The cupin domain-containing protein from Chloroflexota bacterium poses a mixed chemical problem. The site studied here is a patch of strands and loops where small greasy surfaces sit beside charged side chains and exposed backbone. A binder has to cover the greasy parts without stranding polar groups, and place its own charges where the target can answer them. The binder is a nanobody, a single antibody domain that makes contact mostly through its variable loops (CDRs). Structures and outcomes here are all computed predictions, not measurements.

Target sequence: MAEGELREIAVIKRDQVTQGESSGAMTRLGAISADSVGSEGLFMGVSRLPPGQRSSSHLHTNCESSLYVSAGRGRFLSGPRLDHIAPIEPGDFIFVPPNAPHAVANDGDVDLVLIVARTAQHELVEAYEPVPIG
Starting nanobody, the first baseline: QVQLQESGGGLVQAGGSLRLSCAASGNISSILRMGWYRQAPGKEREFVAGIDDGNTYYADSVKGRFTISRDNAKNTVYLQMNSLKPEDTAVYYCAATLLLGIEPYWGQGTQVTVSS

Predicted starting complex, target first:
Amino acid sequence: MAEGELREIAVIKRDQVTQGESSGAMTRLGAISADSVGSEGLFMGVSRLPPGQRSSSHLHTNCESSLYVSAGRGRFLSGPRLDHIAPIEPGDFIFVPPNAPHAVANDGDVDLVLIVARTAQHELVEAYEPVPIG
Amino acid sequence: QVQLQESGGGLVQAGGSLRLSCAASGNISSILRMGWYRQAPGKEREFVAGIDDGNTYYADSVKGRFTISRDNAKNTVYLQMNSLKPEDTAVYYCAATLLLGIEPYWGQGTQVTVSS
């Protein structure tokens, strides 16, 4: 029975990636998750933001997230007033600790595409009412 | 593979209207969003409008004048262009954005010319 407990390596093909719940204009796709491969901690997926759109302002209470910019460009907004502005472009990495208010904006003419990995299957998300920064 | 067939371009006087159509065929289940881009001579291609299952999106320059819509039964999107201006003159390209694709699939383009 020892070999019956070996976990199989899984390859999720790009046409098997499924769309999860959207967050505002942000399309969220899950690739590596408990639902797809039976992972216990890891989640990995893709988030896409259409041209000219901004994600909702929020924070995650239960996990760390990392992001990699695979396409597009924009701004990552942070700080209690969402006035710390970091430009982002393909090749950049972003770390989001728990309880850090943030939003992302796509200033370009193509989708902003972010590869997302996090330490929990589901984010416990709290909406954050920011001071507008324009 | 996704194939896109545009129609509806032409010549119109300023203040007039045109309706563009784009029919999608092939592996349409992989399409996240359909939309329109335009390219005027000597300029870079720019986003005009897009539509997915829950939302429509517009460039600021066309908000209030252009409306994108979709007929799911025909896998066709439309761009209703009202109150056209000479600045709207361009080749209009239909685009299909895939769930995981970096580059959209593109149509061949249809010319829209707005005379003053």

Residues are numbered sequentially along each chain, not by an antibody scheme. On the target, Leu29 and Val46 form a greasy strand surface, Pro50 and Pro51 a firm loop edge, and Arg14, Arg48, Asp109 and Asp111 supply charge. In the starting model, the binder's CDR3 crosses the strands: Leu99 rests against the target's Leu29, Leu100 covers Arg14, Val17, Leu29 and Val46, and Ile102 sits on Ala71. From CDR1, the binder's Arg33 forms a salt bridge with the target's Asp111. The framework residues Tyr37 and Phe47 reach Asp109, and Tyr57 in CDR2 touches Pro50 and Gln53.

Model output for G101L: severely impaired binding to the target. Gly101 sits in the middle of CDR3, where its backbone hydrogen-bonds to the target's Arg48. With leucine there, the model gives no placement it can trust, so the fate of that bond is unknown. A plausible reason is size, since glycine has no side chain and leucine adds a bulky one. The baseline stays as it was.

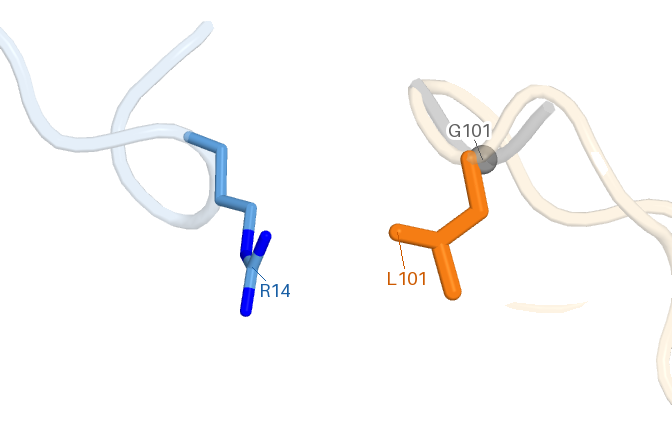
Close-up of G101L, with the old residue in gray, the new side chain in orange and the target's Arg14 in blue. Here and below, any dashes link polar atoms that lie close in one sampled model; the discussion ignores those that don't recur across predictions.

Binding by the I102N variant is predicted to surpass that of the baseline. Ile102, late in CDR3, touches only the target's Ala71. Asn102 keeps that contact and adds side-chain hydrogen bonds to Ser70, one of them to its backbone. The likely reason is polarity: an amide suits a serine better than a hydrocarbon does. Asn102 joins the baseline.

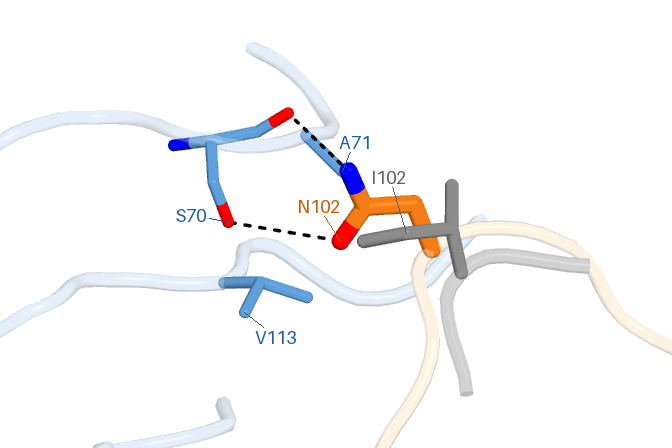
Close-up of I102N beside the target's Ser70, Ala71 and Val113.

If the binder undergoes R33G, its complex with the target is expected to form less readily. Arg33 in CDR1 lies against the target's Pro50 and pairs with Asp111. Gly33 can do neither, and only grazes Arg48 in a binding pose that itself differs. Loss of the positive charge opposite Asp111 probably contributes. Arg33 stays in the baseline.

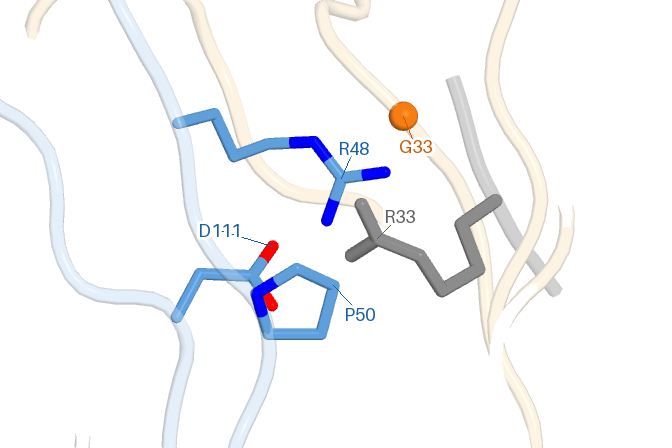
Close-up of R33G with the target's Arg48, Pro50 and Asp111.

Model output for L98I + L99I: impaired binding to the target. In the baseline, Leu98 makes only slight contact with the target's Arg48, while Leu99 rests on Leu29. Both isoleucines gain backbone hydrogen bonds to Arg48, and Ile99 keeps Leu29. On contacts alone this looks like an improvement, so the contacts do not explain the result. The two leucines remain.

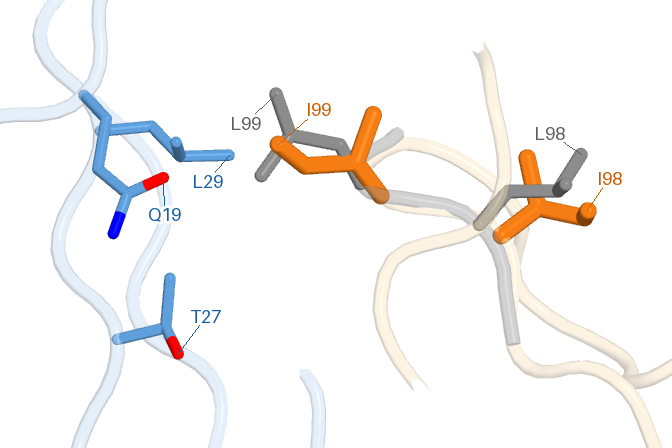
Close-up of L98I + L99I near the target's Gln19, Thr27 and Leu29.

Binding by the L98E + L99D variant is predicted to trail that of the baseline by a wide margin. The same two CDR3 positions now carry acids, and the model no longer settles on a reliable pose. Placing a negative charge where Leu99 met the greasy Leu29 of the target is a likely problem, but the pair cannot show which acid does the harm. The baseline is unchanged.

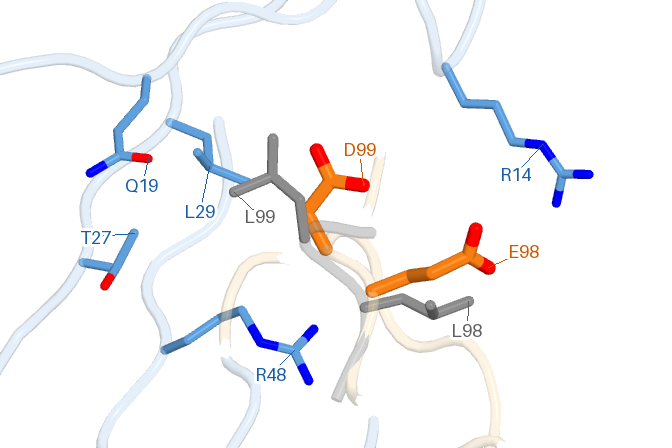
The L98E + L99D variant laid onto the earlier design's pose, with the target's Arg14, Gln19, Thr27, Leu29 and Arg48.

If the binder undergoes L98M, its complex with the target is expected to form about as readily. Met98 makes the same slight contact with the target's Arg48 that Leu98 does. Both side chains are uncharged and greasy, which probably makes them interchangeable here. With no predicted gain, Leu98 is kept.

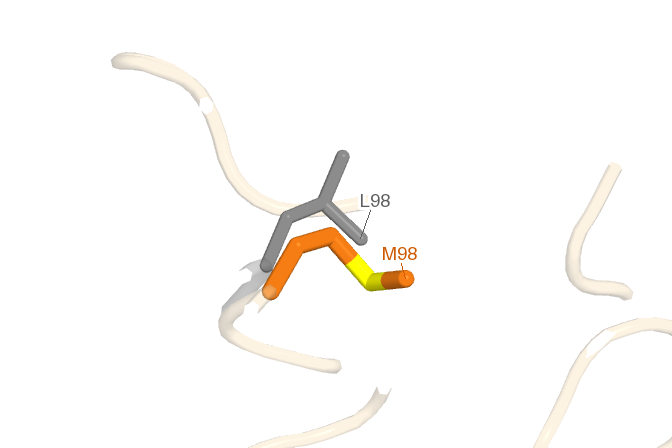
Close-up of L98M, where no target residue is close enough to be drawn.

Model output for L98D: severely impaired binding to the target. This substitution tests an acid at position 98 alone, and again no dependable pose emerges. The nearby Arg48 of the target might seem to invite a negative charge, yet the prediction says otherwise. Loss of a greasy side chain may matter more, although Leu98's slight contact does not explain so large a drop. The baseline still carries Leu98.

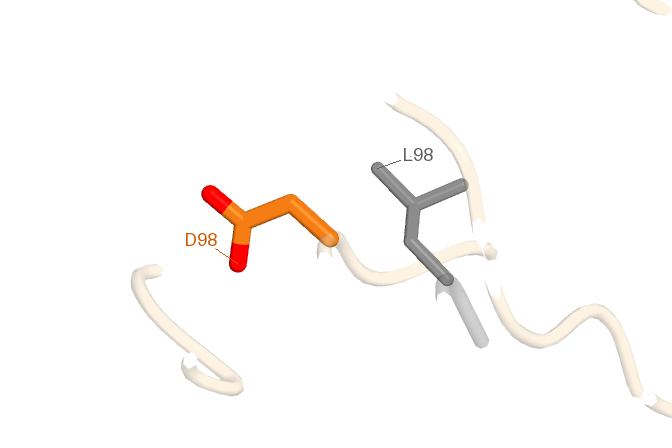
Close-up of L98D, where no target residue is close enough to be drawn.

Binding by the L32Q variant is predicted to trail that of the baseline by a wide margin. Leu32 in CDR1 rests against the target's Thr27, and with glutamine in its place the model finds no pose it can support. Glutamine is polar where leucine is greasy, and that change in character is the likeliest cause. Leu32 stays.

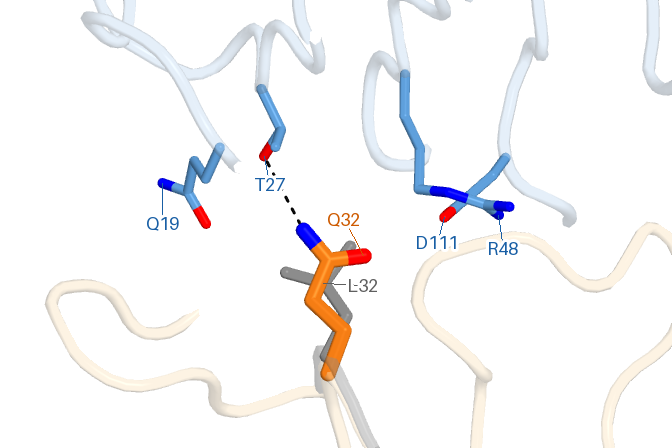
Close-up of L32Q with the target's Gln19, Thr27, Arg48 and Asp111.

If the binder undergoes L98F + L99M, its complex with the target is expected to form more readily. Phe98 gains a backbone hydrogen bond to the target's Arg48. Met99 gains one too, and its side chain spreads from Leu29 to Thr27, Arg28 and Val46. In exchange, the binder's Leu32 lets go of Thr27 and Tyr37 no longer rests on Asp109. Methionine's long, unbranched side chain probably helps it cover more surface, but the two substitutions are not separated. Both enter the baseline.

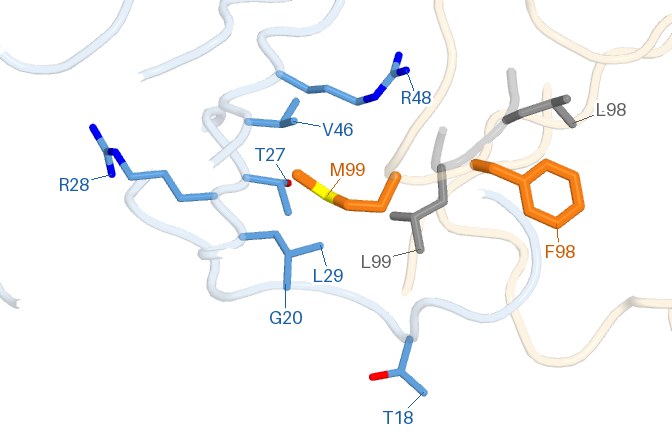
Close-up of L98F + L99M with the target's Thr18, Gly20, Thr27, Arg28, Leu29, Val46 and Arg48.

Model output for I31N + T97W: severely impaired binding to the target. Ile31 in CDR1 has no lasting contact with the target, and Thr97, at the start of CDR3, only brushes Arg48 and Asp111. The variant yields no trustworthy pose. Tryptophan is far larger than threonine and may not fit, but I31N could share the blame. Neither is carried forward.

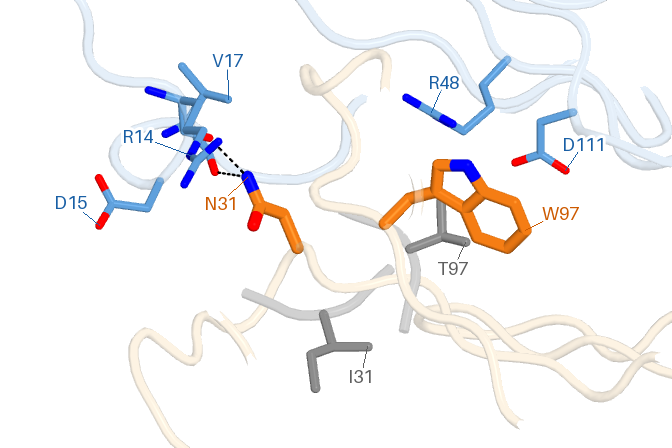
Close-up of I31N + T97W with the target's Arg14, Asp15, Val17, Arg48 and Asp111.

Binding by the I31A + L100A variant is predicted to trail that of the baseline by a wide margin. Leu100 in CDR3 covers the target's Arg14, Val17, Leu29 and Val46, whereas Ile31 has no lasting contact. The model cannot place the variant with confidence. Alanine is too small to cover what Leu100 covers, a plausible cause that this pair does not isolate. The baseline is unchanged.

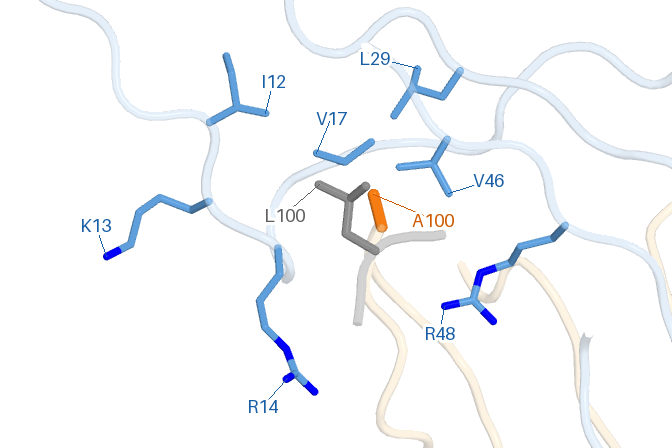
Close-up of L100A, the variant laid onto the earlier design's pose, with the target's Ile12, Lys13, Arg14, Val17, Leu29, Val46 and Arg48.

If the binder undergoes G101Y + Y105K, its complex with the target is expected to form more readily. Tyr101 keeps the backbone hydrogen bond to the target's Arg48 and lays its side chain against Arg14 and Asp15. Tyr105, near the end of CDR3, had touched Arg14, and Lys105 has no lasting contact. Elsewhere on the binder, Ser29 gains a backbone hydrogen bond to the target's Gln19, Tyr37 regains Asp109, and Leu100 loses Val17. The aromatic ring at 101 probably takes over the contact with Arg14, though the share due to Y105K is unknown. Both join the baseline.

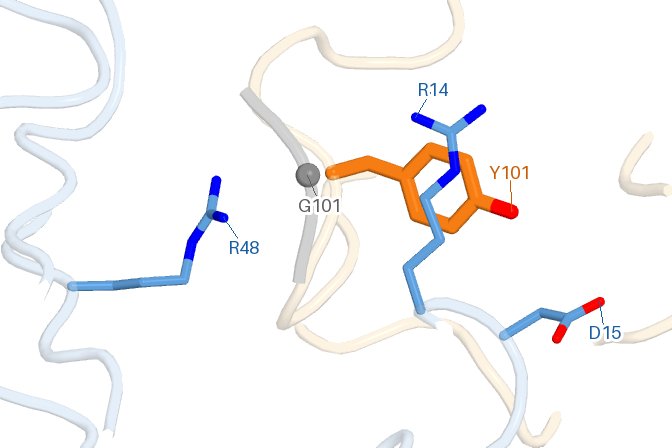
Close-up of G101Y with the target's Arg14, Asp15 and Arg48.

Model output for S30Q + N102D: severely impaired binding to the target. Ser30 in CDR1 sits on the target's Thr18, and Gln30 swaps this for a faint touch on Asp15. Asp102 keeps a hydrogen bond to Ser70 and the contact with Ala71, but loses the bond to Ser70's backbone. The binder's Ser29 also drops its bond to Gln19, while Leu100 regains Val17. The new negative charge at 102 may be unwelcome, but the pair leaves that open. Ser30 and Asn102 stay.

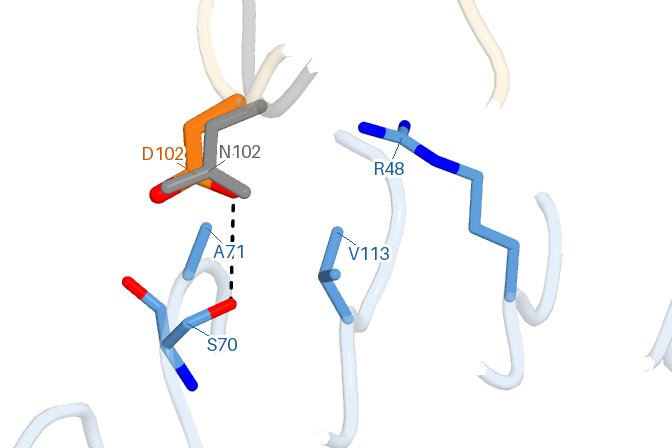
Close-up of N102D with the target's Arg48, Ser70, Ala71 and Val113.

Binding by the R33S + N102L variant is predicted to trail that of the baseline by a wide margin. Arg33 holds the salt bridge to the target's Asp111, and Asn102 holds the hydrogen bonds to Ser70. Neither serine nor leucine can replace these in kind, and no reliable pose results. Lost charge and polarity probably both count, in unknown proportion. The baseline keeps both residues.

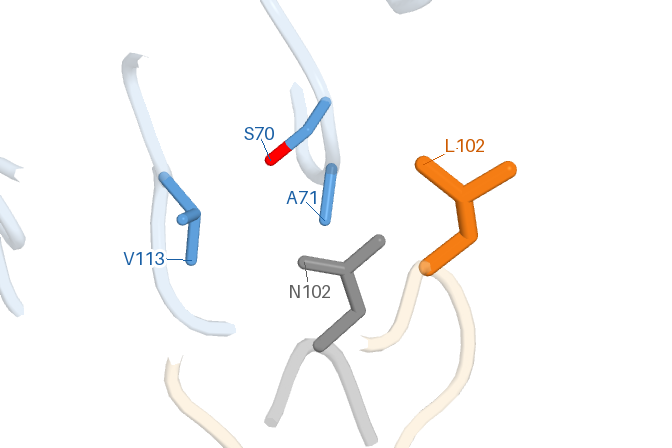
Close-up of N102L with the target's Ser70, Ala71 and Val113.

If the binder undergoes M99F + L100P, its complex with the target is expected to form far less readily. Met99 now touches the target's Thr18, Thr27, Arg28, Leu29, Val46 and Arg48, and Leu100 covers Arg14, Leu29 and Val46. The model loses confidence in any pose. Proline is smaller than leucine and may leave that surface poorly covered, but the ring at 99 could be equally at fault. Met99 and Leu100 remain.

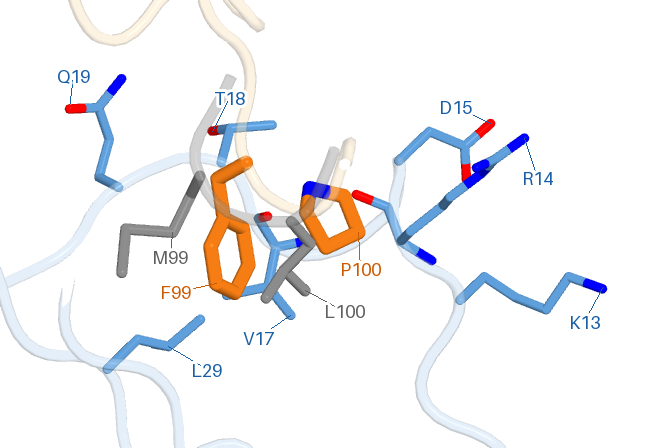
The M99F + L100P variant laid onto the earlier design's pose, with the target's Lys13, Arg14, Asp15, Val17, Thr18, Gln19 and Leu29.

Model output for M99I + Y101M: impaired binding to the target. Both residues keep their backbone hydrogen bonds to the target's Arg48, but Ile99 touches only Leu29 and Arg48, and Met101 keeps Arg14 while losing Asp15. The binder's Ser29, Ser30 and Tyr37 also lose contacts with Gln19, Thr18 and Asp109. Leu32 and Leu100 regain Thr27 and Val17, while Arg33 comes close to the like-charged Arg48. Isoleucine's shorter reach is a likely factor, not separable from Y101M. The baseline stands.

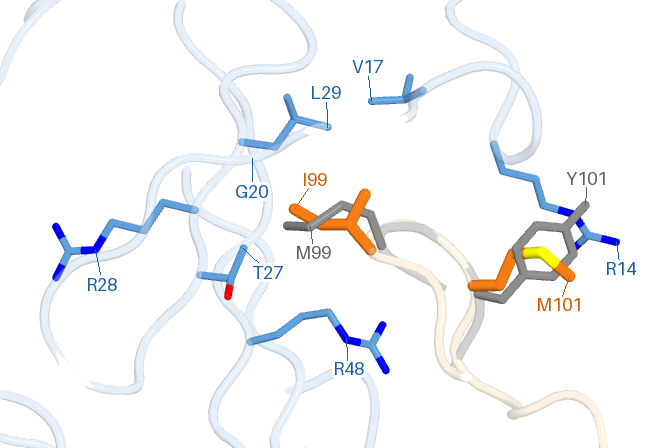
Close-up of M99I + Y101M with the target's Arg14, Val17, Gly20, Thr27, Arg28, Leu29 and Arg48.

The overall best design is therefore the baseline carrying L98F, L99M, G101Y, I102N and Y105K. It is predicted to bind far better than the starting nanobody, with moderate confidence in its modelled interface.

Final design: QVQLQESGGGLVQAGGSLRLSCAASGNISSILRMGWYRQAPGKEREFVAGIDDGNTYYADSVKGRFTISRDNAKNTVYLQMNSLKPEDTAVYYCAATFMLYNEPKWGQGTQVTVSS

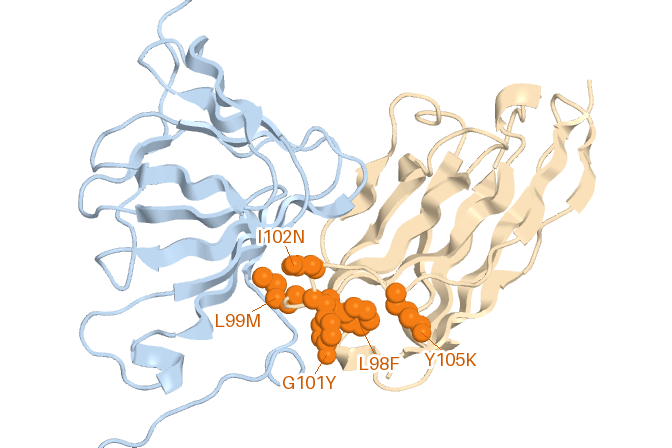
The whole final complex, target pale blue and binder pale orange, with the side chains that differ from the start shown as orange spheres.

What does this target want from a binder? The predictions favor a CDR3 that carries most of the interface. Position 99 appears to want a long, flexible, greasy side chain: methionine covers the target's Leu29 and Val46 and their neighbors, while isoleucine, phenylalanine and aspartate all appear in losing pairs. Position 98 accepts leucine or methionine equally and phenylalanine in a winning pair, but an acid there is predicted to be very costly. Leucine at 100 looks worth keeping, since both pairs that shrink it fare far worse, though neither isolates it.

At 101, tyrosine suits the target's Arg14 and Asp15, while leucine fares badly in the earlier baseline, so bulk alone is not the answer. At 102, asparagine matches the target's Ser70. Isoleucine is weaker there, and aspartate and leucine appear only in losing pairs. In CDR1, the predictions favor arginine at 33 to answer the target's Asp111, and leucine rather than glutamine at 32. The framework's Tyr37 and Phe47, and Tyr57 in CDR2, hold the Asp109 and proline edge in the model, but no variant tests them. The main things to avoid are acids at 98, loss of the charge at 33, and trading Asn102's hydrogen bonds for grease.